Designing a nanobody against CyaY

How does a binder grip an exposed β-sheet, where oily side chains lie among polar groups and bare glycine backbone? It must cover the nonpolar patches while replacing the hydrogen bonds that polar groups make with water. Our example is the bacterial iron-sulfur cluster assembly protein CyaY. All structures and binding outcomes here are computed, not measured.

Target: MNESEFDKRATDTLLRIEQAIEESGADIDFEGAGGILTLEFANGSKIIINKQGAAKQIWVAARSGGFHYGYVNGEWVNDQGGGELFAELSRLVREQSGEDVTLGS

Starting nanobody: EVQLVESGGRLVRTGGSLRLSCAASGSILSFDIVGWFRQAPGKEREVVALIYTAGNTNWHADFVKGRFTISRDNAKNTVYLQMNSLKPEDTAVYYCAALNLEKGKEYWGQGTQVTVSS

A model of the two together, with the target as the first chain:
């Protein structure tokens, strides 16, 4: 996947995450700009999701650690353990915020 | 705005060890991520190991797990990469990076050459 294709797919994915958060109704503030999506929870903690062009991945920085997702066969897949981005992000949000949400892909 | 200077790269034999250092001109705690990438001739740059500042957690690529360890000394504004059990495949220029994710800013060092002979 070239850089232009990565940029488009990753940008589309960040927008889908924003939409999923809005559709969930959860108490999550978010701000998207320049390929970076910052989630802020009621407890004041954050998850940062960004396009990382140097690695052609979407990176998720959560309190529990960093998770890196590459595009494989139409899905964003964790390079360690193979978990899918939306499922893992749902878990991270539940763990960090206490909100009982499932973010739809 | 921030300068990163790598040092410690040299020629070592297979099975050997090496420690890389990255000195920052400012506080490394001001960045969301500090860490190491590498690039071998004719290959794409790849992530080796990272420290996520907020959670004080480390991430290591699978190809270096058990062999390389990232660490930092906040008082010295220095990030380290301890490289053990080196293989010829580890031959590359190693780059230090400091990333501010919320502001979209990336700072990179000039790189230090590591060469592993068979």
């Amino acid at each position: 996947m070239n850089e232009s294709e990565f940029d488009k797919r990753a940008t589309d994915t960040l927008l889908r995450i924003e939409q999923a958060i809005e559709e969930s109704g959860a108490d999550i503030d978010f701000e998207g700009a320049g390929g970076i999506l910052t989630l802020e929870f009621a407890n004041g903690s954050k998850i940062i999701i960004n396009k990382q062009g140097a690695a052609k991945q979407i990176w998720v920085a959560a309190r529990s650690g960093g998770f890196h997702y590459g595009y494989v066969n139409g899905e964003w897949v964790n390079d360690q353990g193979g978990g899918e981005l939306f499922a893992e992000l749902s878990r991270l949000v539940r763990e960090q915020s206490g909100e009982d949400v499932t973010l739809g892909s | 705005e921030v300068q990163l200077v790598e040092s410690g790269g040299r020629l070592v034999r297979t099975g050997g060890s090496l420690r890389l250092s990255c000195a920052a001109s400012g506080s490394i705690l001001s960045f969301d991520i500090v860490g190491w990438f590498r690039q071998a001739p004719g290959k794409e740059r790849e992530v080796v190991a990272l420290i996520y500042t907020a959670g004080n957690t480390n991430w290591h690529a699978d190809f270096v797990k058990g062999r390389f360890t990232i660490s930092r000394d906040n008082a010295k504004n220095t990030v380290y990469l301890q490289m053990n059990s080196l293989k010829p495949e580890d031959t590359a220029v190693y780059y230090c990076a400091a990333l501010n994710l919320e502001k979209g800013k990336e700072y990179w060092g000039q790189g230090t050459q590591v060469t592993v002979s068979s």

Numbering runs sequentially along each chain, not by an antibody scheme. Initially, binder Ile33, Phe37, Val47, Leu50 and Leu99 surround target Trp59. The binder has its own Trp59, in CDR2, so keep the two apart. Each mutant is built from, and compared with, the working design, the best so far.

1. What does L99Y/E102S do to predicted affinity? Result: It lowers it. In the starting CDR3, Leu99 rests against target Trp59 and Glu102 forms a salt bridge with target Lys46. The mutant has no reliable pose; added bulk, lost charge or both could be responsible.

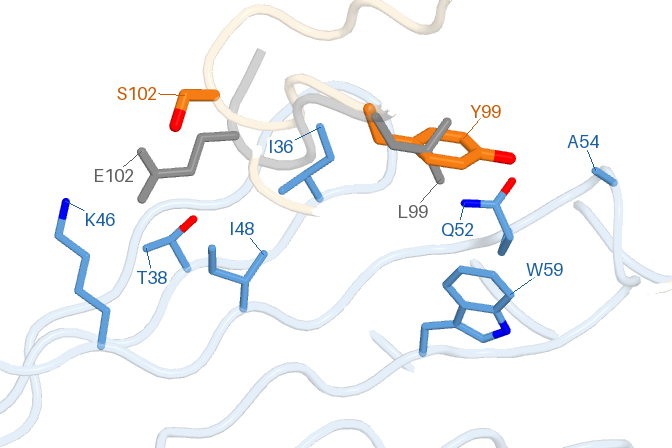
L99Y/E102S overlaid on the earlier pose, with old side chains gray, new ones orange and target residues, including Lys46 and Trp59, blue. Only one of the repeated predictions is pictured each time, with dashes for its possible hydrogen bonds; the text goes by what most predictions agree on, which may be fewer bonds.

2. Does the Y52H mutant lose predicted affinity? Result: Yes, a great deal. In CDR2, Tyr52 lies against target Ala61 and Gly66 and hydrogen-bonds to His68. The mutant cannot be placed confidently, but histidine may be too short to do both jobs.

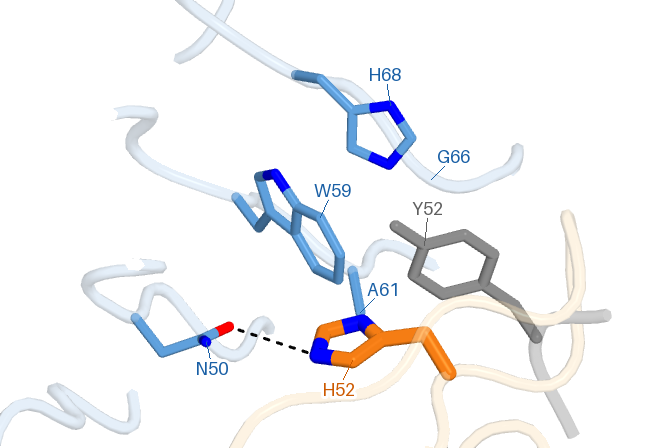
Y52H with target Ala61, Gly66 and His68.

3. Is modelled complex formation favoured or disfavoured by W59T/L101D? Result: Disfavoured. Binder Trp59 covers target His68 and Gln80, while CDR3's Leu101 meets target Ile48 and Asn50. The new contacts are uncertain, but both changes remove nonpolar surface, plausibly weakening the packing.

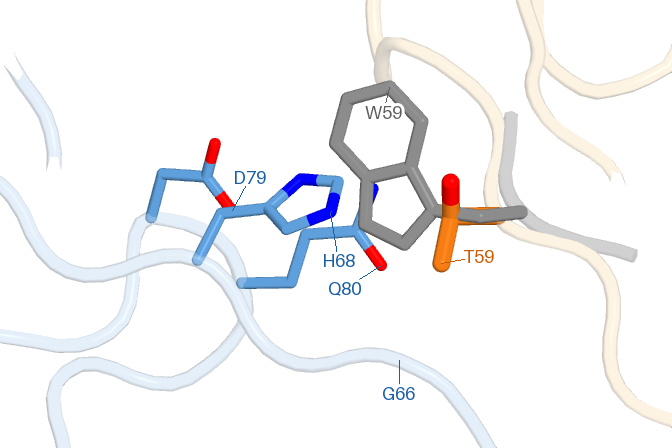
W59T overlaid on the earlier pose, with target His68 and Gln80.

4. What does L50W/Y52W/T57Q do to predicted affinity? Result: It lowers it sharply. These CDR2 positions run from target Trp59, past Ala61, to Ser64 and Gly65, which binder Thr57 grazes. All three side chains grow, so crowding is possible, though no dependable pose confirms it.

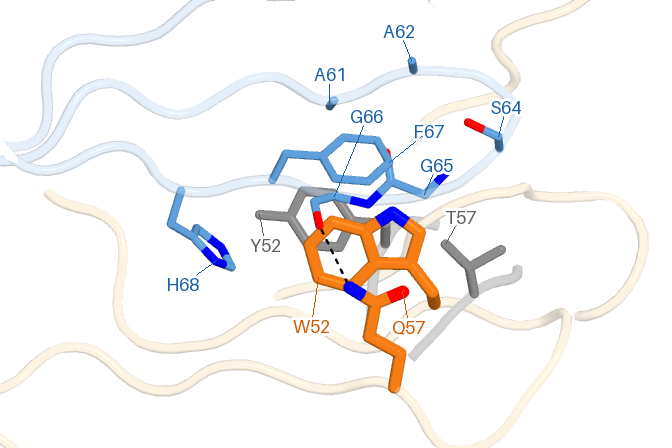
Y52W/T57Q with target Ala61, Gly65 and His68.

5. Does the D32N mutant lose predicted affinity? Result: No, it gains, and becomes the working design. In CDR1, Asp32 has no steady target contact, whereas Asn32 brushes target Ile48. Binder Tyr52 also gains packing against target His68. Removing a charge near a nonpolar patch may make burial cheaper.

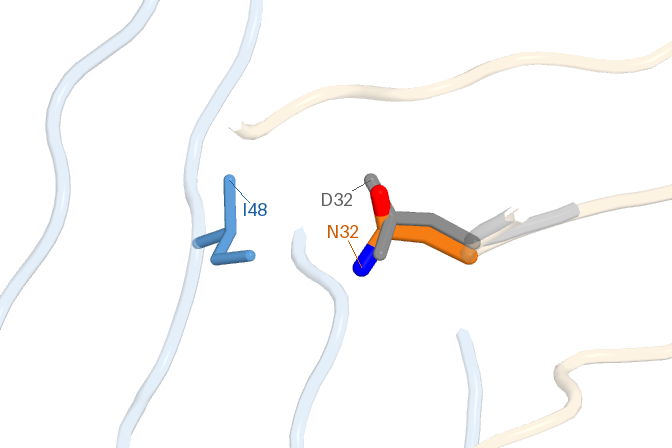
D32N with target Ile48.

6. Is modelled complex formation favoured or disfavoured by I33N/L50F/L99Q? Result: Favoured, and all three changes carry forward. Binder Asn33 and Phe50 contact target Trp59, as their predecessors do. Where Leu99 only skims target Gln52 and Trp59, Gln99 hydrogen-bonds to Asn50 and Gln52. Elsewhere, binder Phe37, Tyr52 and Leu101 pick up target Ala54, Trp59 and Ile36 respectively, while binder Lys65 loses its hydrogen bond to target Gln80. Amides both donate and accept hydrogen bonds, so glutamine plausibly suits this patch, but no single change can claim the gain.

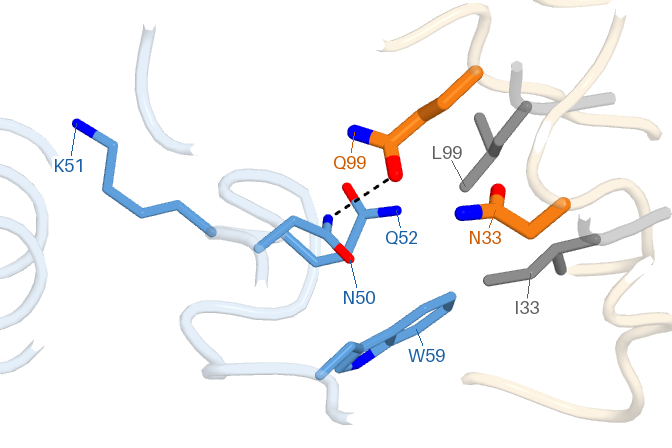
I33N/L99Q with target Asn50, Gln52 and Trp59.

7. What does F50L/L101V do to predicted affinity? Result: It lowers it greatly. Binder Leu50 still meets target Trp59, now joined by Phe37. The shorter Val101 keeps target Ile36 but misses Asn50. Smaller side chains may fit more loosely, although these modest shifts hardly explain so large a loss.

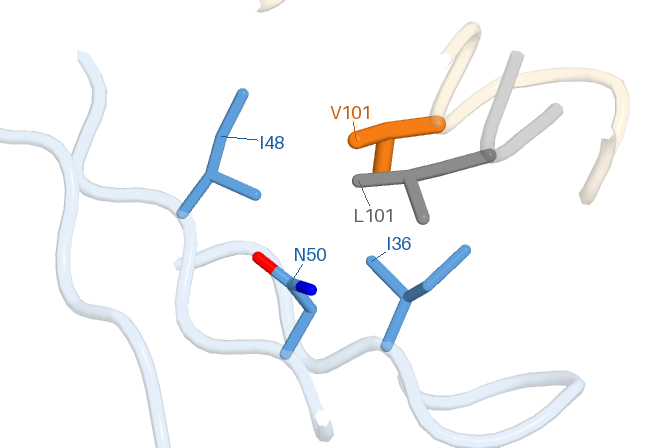
L101V with target Ile36, Ile48 and Asn50.

8. Does the Y52I/W59D mutant lose predicted affinity? Result: Yes, heavily. Both original CDR2 rings touch target His68, and between them cover target Trp59, Ala61, Gly66 and Gln80. No trustworthy pose emerges, but isoleucine and aspartate probably cannot span that surface.

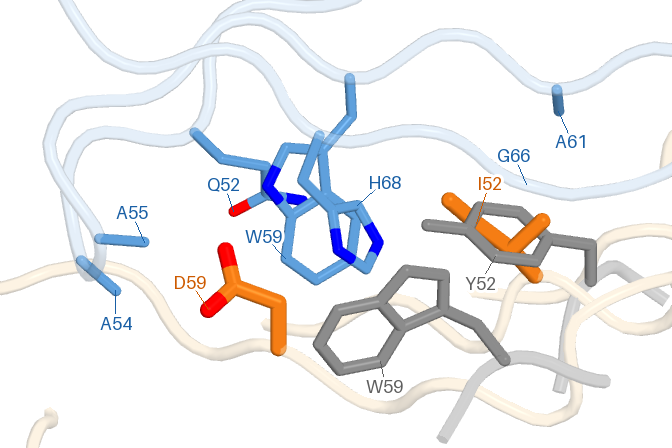
Y52I/W59D with target Trp59, Ala61 and His68.

9. Is modelled complex formation favoured or disfavoured by Y52R? Result: Strongly disfavoured. Arginine has length and hydrogen-bond donors, yet a flexible, charged chain seems a poor substitute for a flat ring over target Ala61 and Gly66. Its own contacts are unresolved.

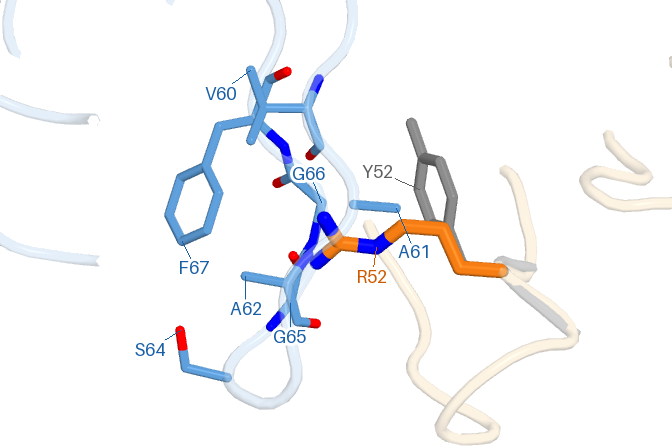
Y52R overlaid on the earlier pose, with target Ala61 and Gly66.

10. What does Y52L/L101I do to predicted affinity? Result: It lowers it steeply. Leucine cannot supply tyrosine's hydrogen bond to target His68, and isoleucine shifts a branch point beside target Ile36. The placement is uncertain, but being nonpolar is apparently not enough for this pair.

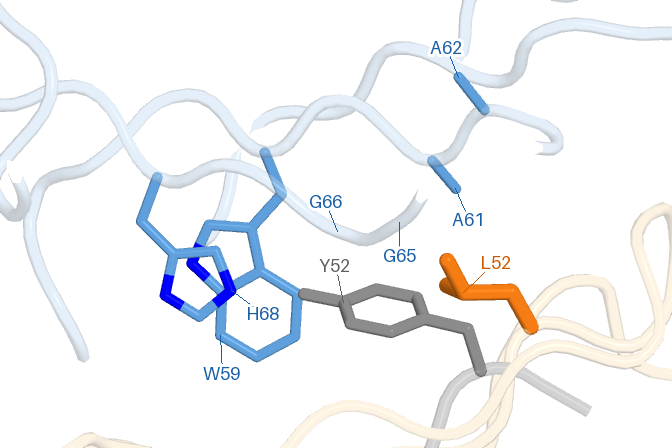
Y52L with target Trp59, Ala61 and His68.

11. Does the Y52Q/W59H mutant lose predicted affinity? Result: Yes, by a wide margin. Both replacements can hydrogen-bond, but offer less surface to the target around His68. Without a credible pose, lost packing remains an inference.

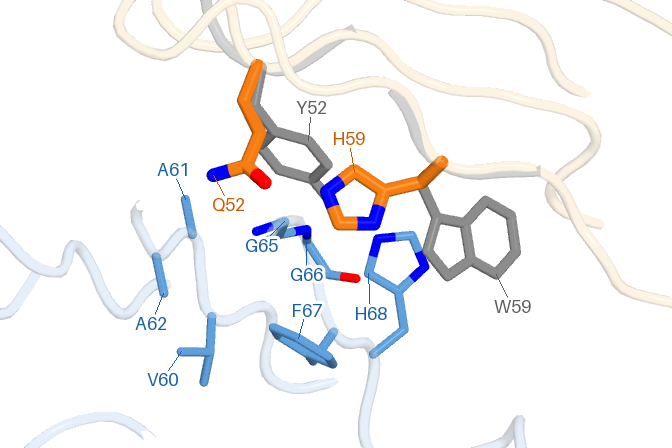
Y52Q/W59H overlaid on the earlier pose, with target Gly66 and His68.

12. Is modelled complex formation favoured or disfavoured by N33D/F50L/Q99R? Result: Greatly disfavoured. The binder loses a ring and gains a charge beside target Trp59, while another charge replaces the amide bonded to target Asn50 and Gln52. Burying those charges could be costly, though the new arrangement is unknown.

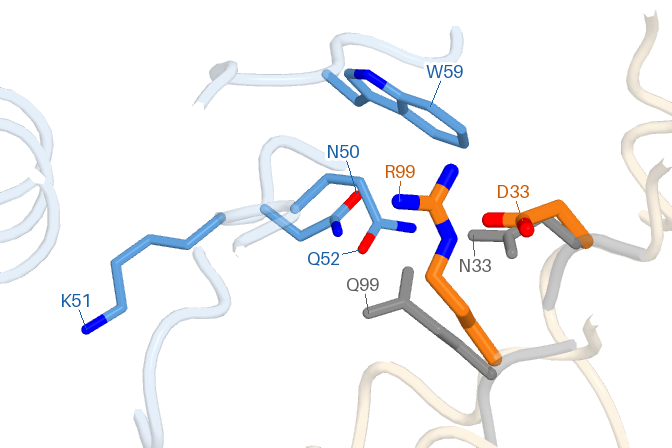
N33D/Q99R overlaid on the earlier pose, with target Asn50, Gln52 and Trp59.

13. What does Q99Y do to predicted affinity? Result: It lowers it sharply. Binder Tyr99 leans on and hydrogen-bonds to target Gln52, but the bond to Asn50 disappears, and binder Asn33 stops packing against target Trp59. The rigid ring seems to fit this polar patch less well than glutamine.

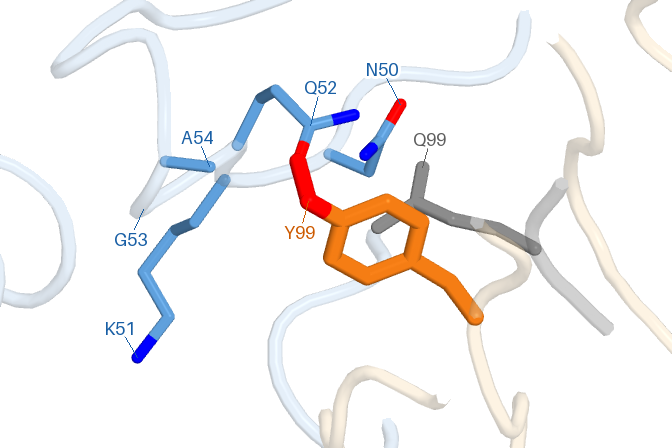
Q99Y with target Asn50 and Gln52.

14. Does the N33L/L101I/E106D mutant lose predicted affinity? Result: Yes, severely. In the working design, Asn33 meets target Trp59, Leu101 meets target Ile36 and Asn50, and CDR3's Glu106 just reaches target Gln52. The mutant has no convincing pose, so the cause stays open.

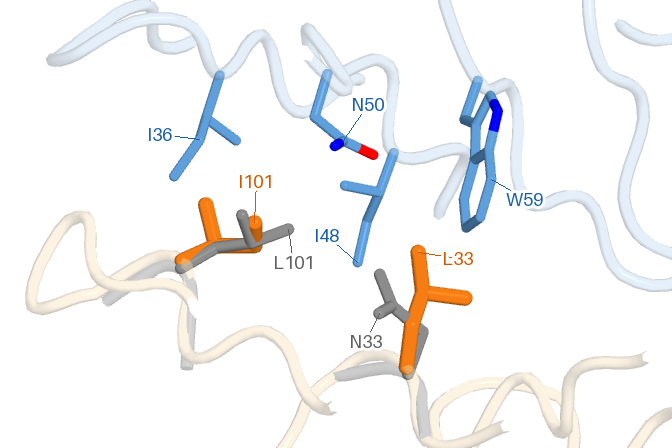
N33L/L101I overlaid on the earlier pose, with target Ile36 and Trp59.

15. Is modelled complex formation favoured or disfavoured by N32F/N33P? Result: Strongly disfavoured. These CDR1 asparagines sit beside target Ile48 and Trp59. Phenylalanine adds bulk and proline restricts the backbone, so the loop may be distorted, but its contacts cannot be assigned.

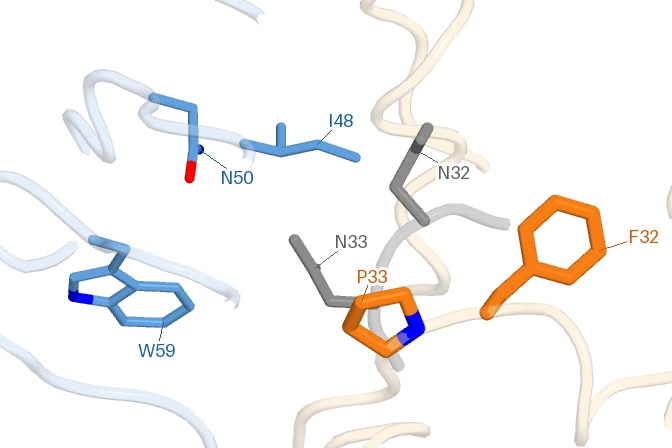
N32F/N33P with target Ile48, Asn50 and Trp59.

16. What does T57V do to predicted affinity? Result: Nothing meaningful, and the working design keeps Thr57. Both side chains rest against target Gly65. They have nearly the same shape, which suggests the hydroxyl adds little in this setting.

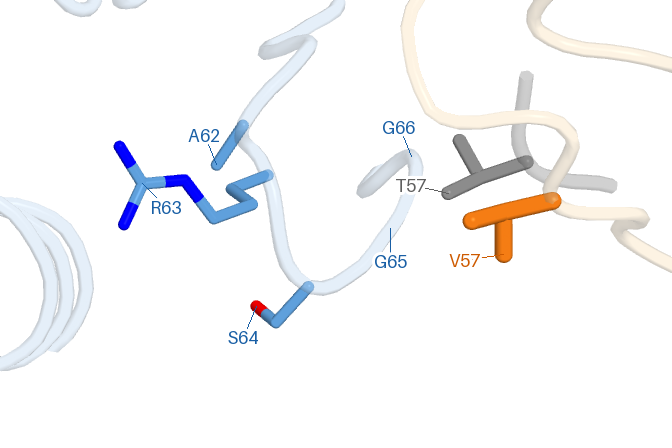
T57V with target Ser64, Gly65 and Gly66.

17. Does the Y52S mutant lose predicted affinity? Result: Yes, the loss is large. Serine keeps a hydroxyl but lacks the ring that carries it to target His68 and covers Trp59, Ala61 and Gly66. Although the pose is uncertain, a hydroxyl alone appears insufficient.

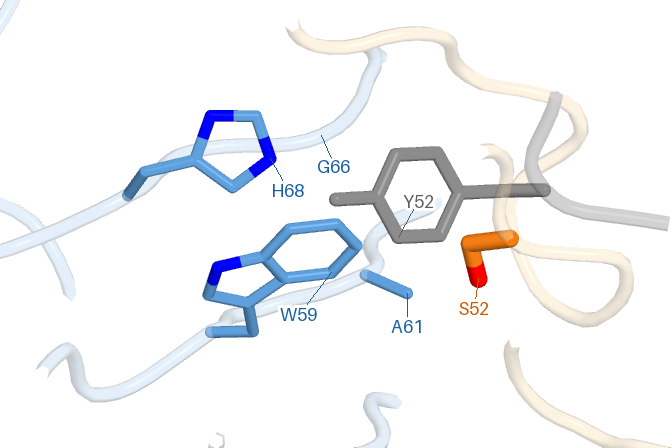
Y52S with target Trp59, Ala61, Gly66 and His68.

18. Is modelled complex formation favoured or disfavoured by G55V/K103R? Result: Strongly favoured, and both changes are kept. Neither original residue contacts the target steadily. Now CDR2's Val55 nestles against target Lys46, Ile48 and Ala61, while CDR3's Arg103 grazes target Gly34. Binder Asn32 gains a hydrogen bond to target Asn50, and binder Arg45 and Thr57 bond to the target backbone at Ala54 and Gly65 respectively. Binder Leu101 lets go of target Asn50. Valine covering a largely nonpolar patch is a plausible explanation, but neither change is tested alone.

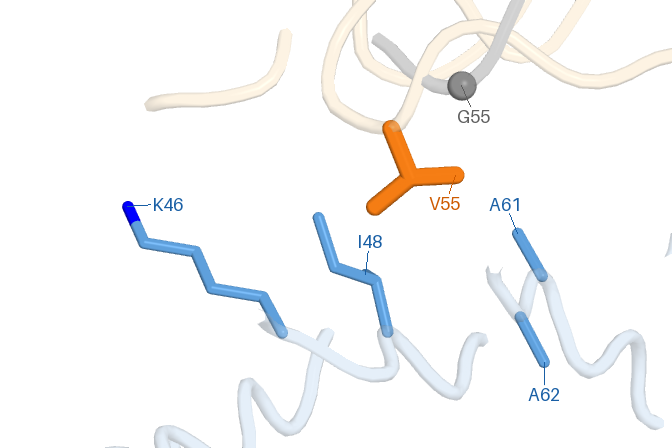
G55V with target Lys46, Ile48 and Ala61.

The best design overall carries D32N/I33N/L50F/G55V/L99Q/K103R and is predicted to bind far better than the start.

Final nanobody: EVQLVESGGRLVRTGGSLRLSCAASGSILSFNNVGWFRQAPGKEREVVAFIYTAVNTNWHADFVKGRFTISRDNAKNTVYLQMNSLKPEDTAVYYCAAQNLERGKEYWGQGTQVTVSS

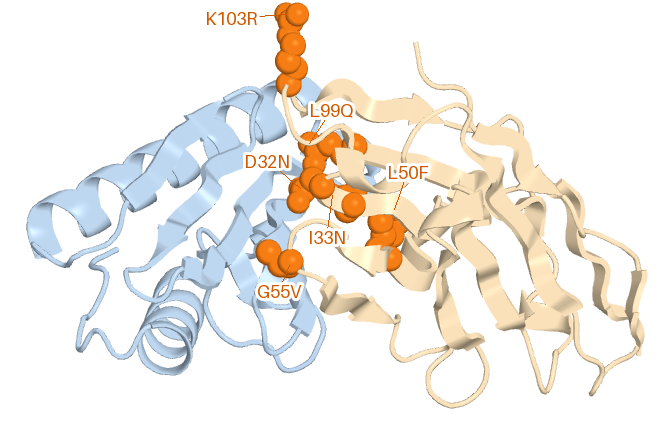
The final complex, with the target pale blue, the binder pale orange and side chains that differ from the start as orange spheres.

So what does CyaY want from a binder? Most clearly, the predictions favour tyrosine at binder position 52, covering target Trp59, Ala61 and Gly66 while hydrogen-bonding to His68. Histidine, arginine and serine each fare far worse there on their own. They also favour neutral amides near target Asn50: binder Asn32 over aspartate, and Gln99 over tyrosine.

With less certainty, because the changes come in groups, they favour binder Asn33 and Phe50 against target Trp59, binder Trp59 over target His68 and Gln80, and aliphatic Val55 and Leu101 against target Ile48 and Ile36 respectively. Binder position 57 tolerates valine where tested. The predictions argue against shrinking the CDR2 aromatics, and suggest avoiding new charges or bulky rings at binder positions 32, 33 and 99.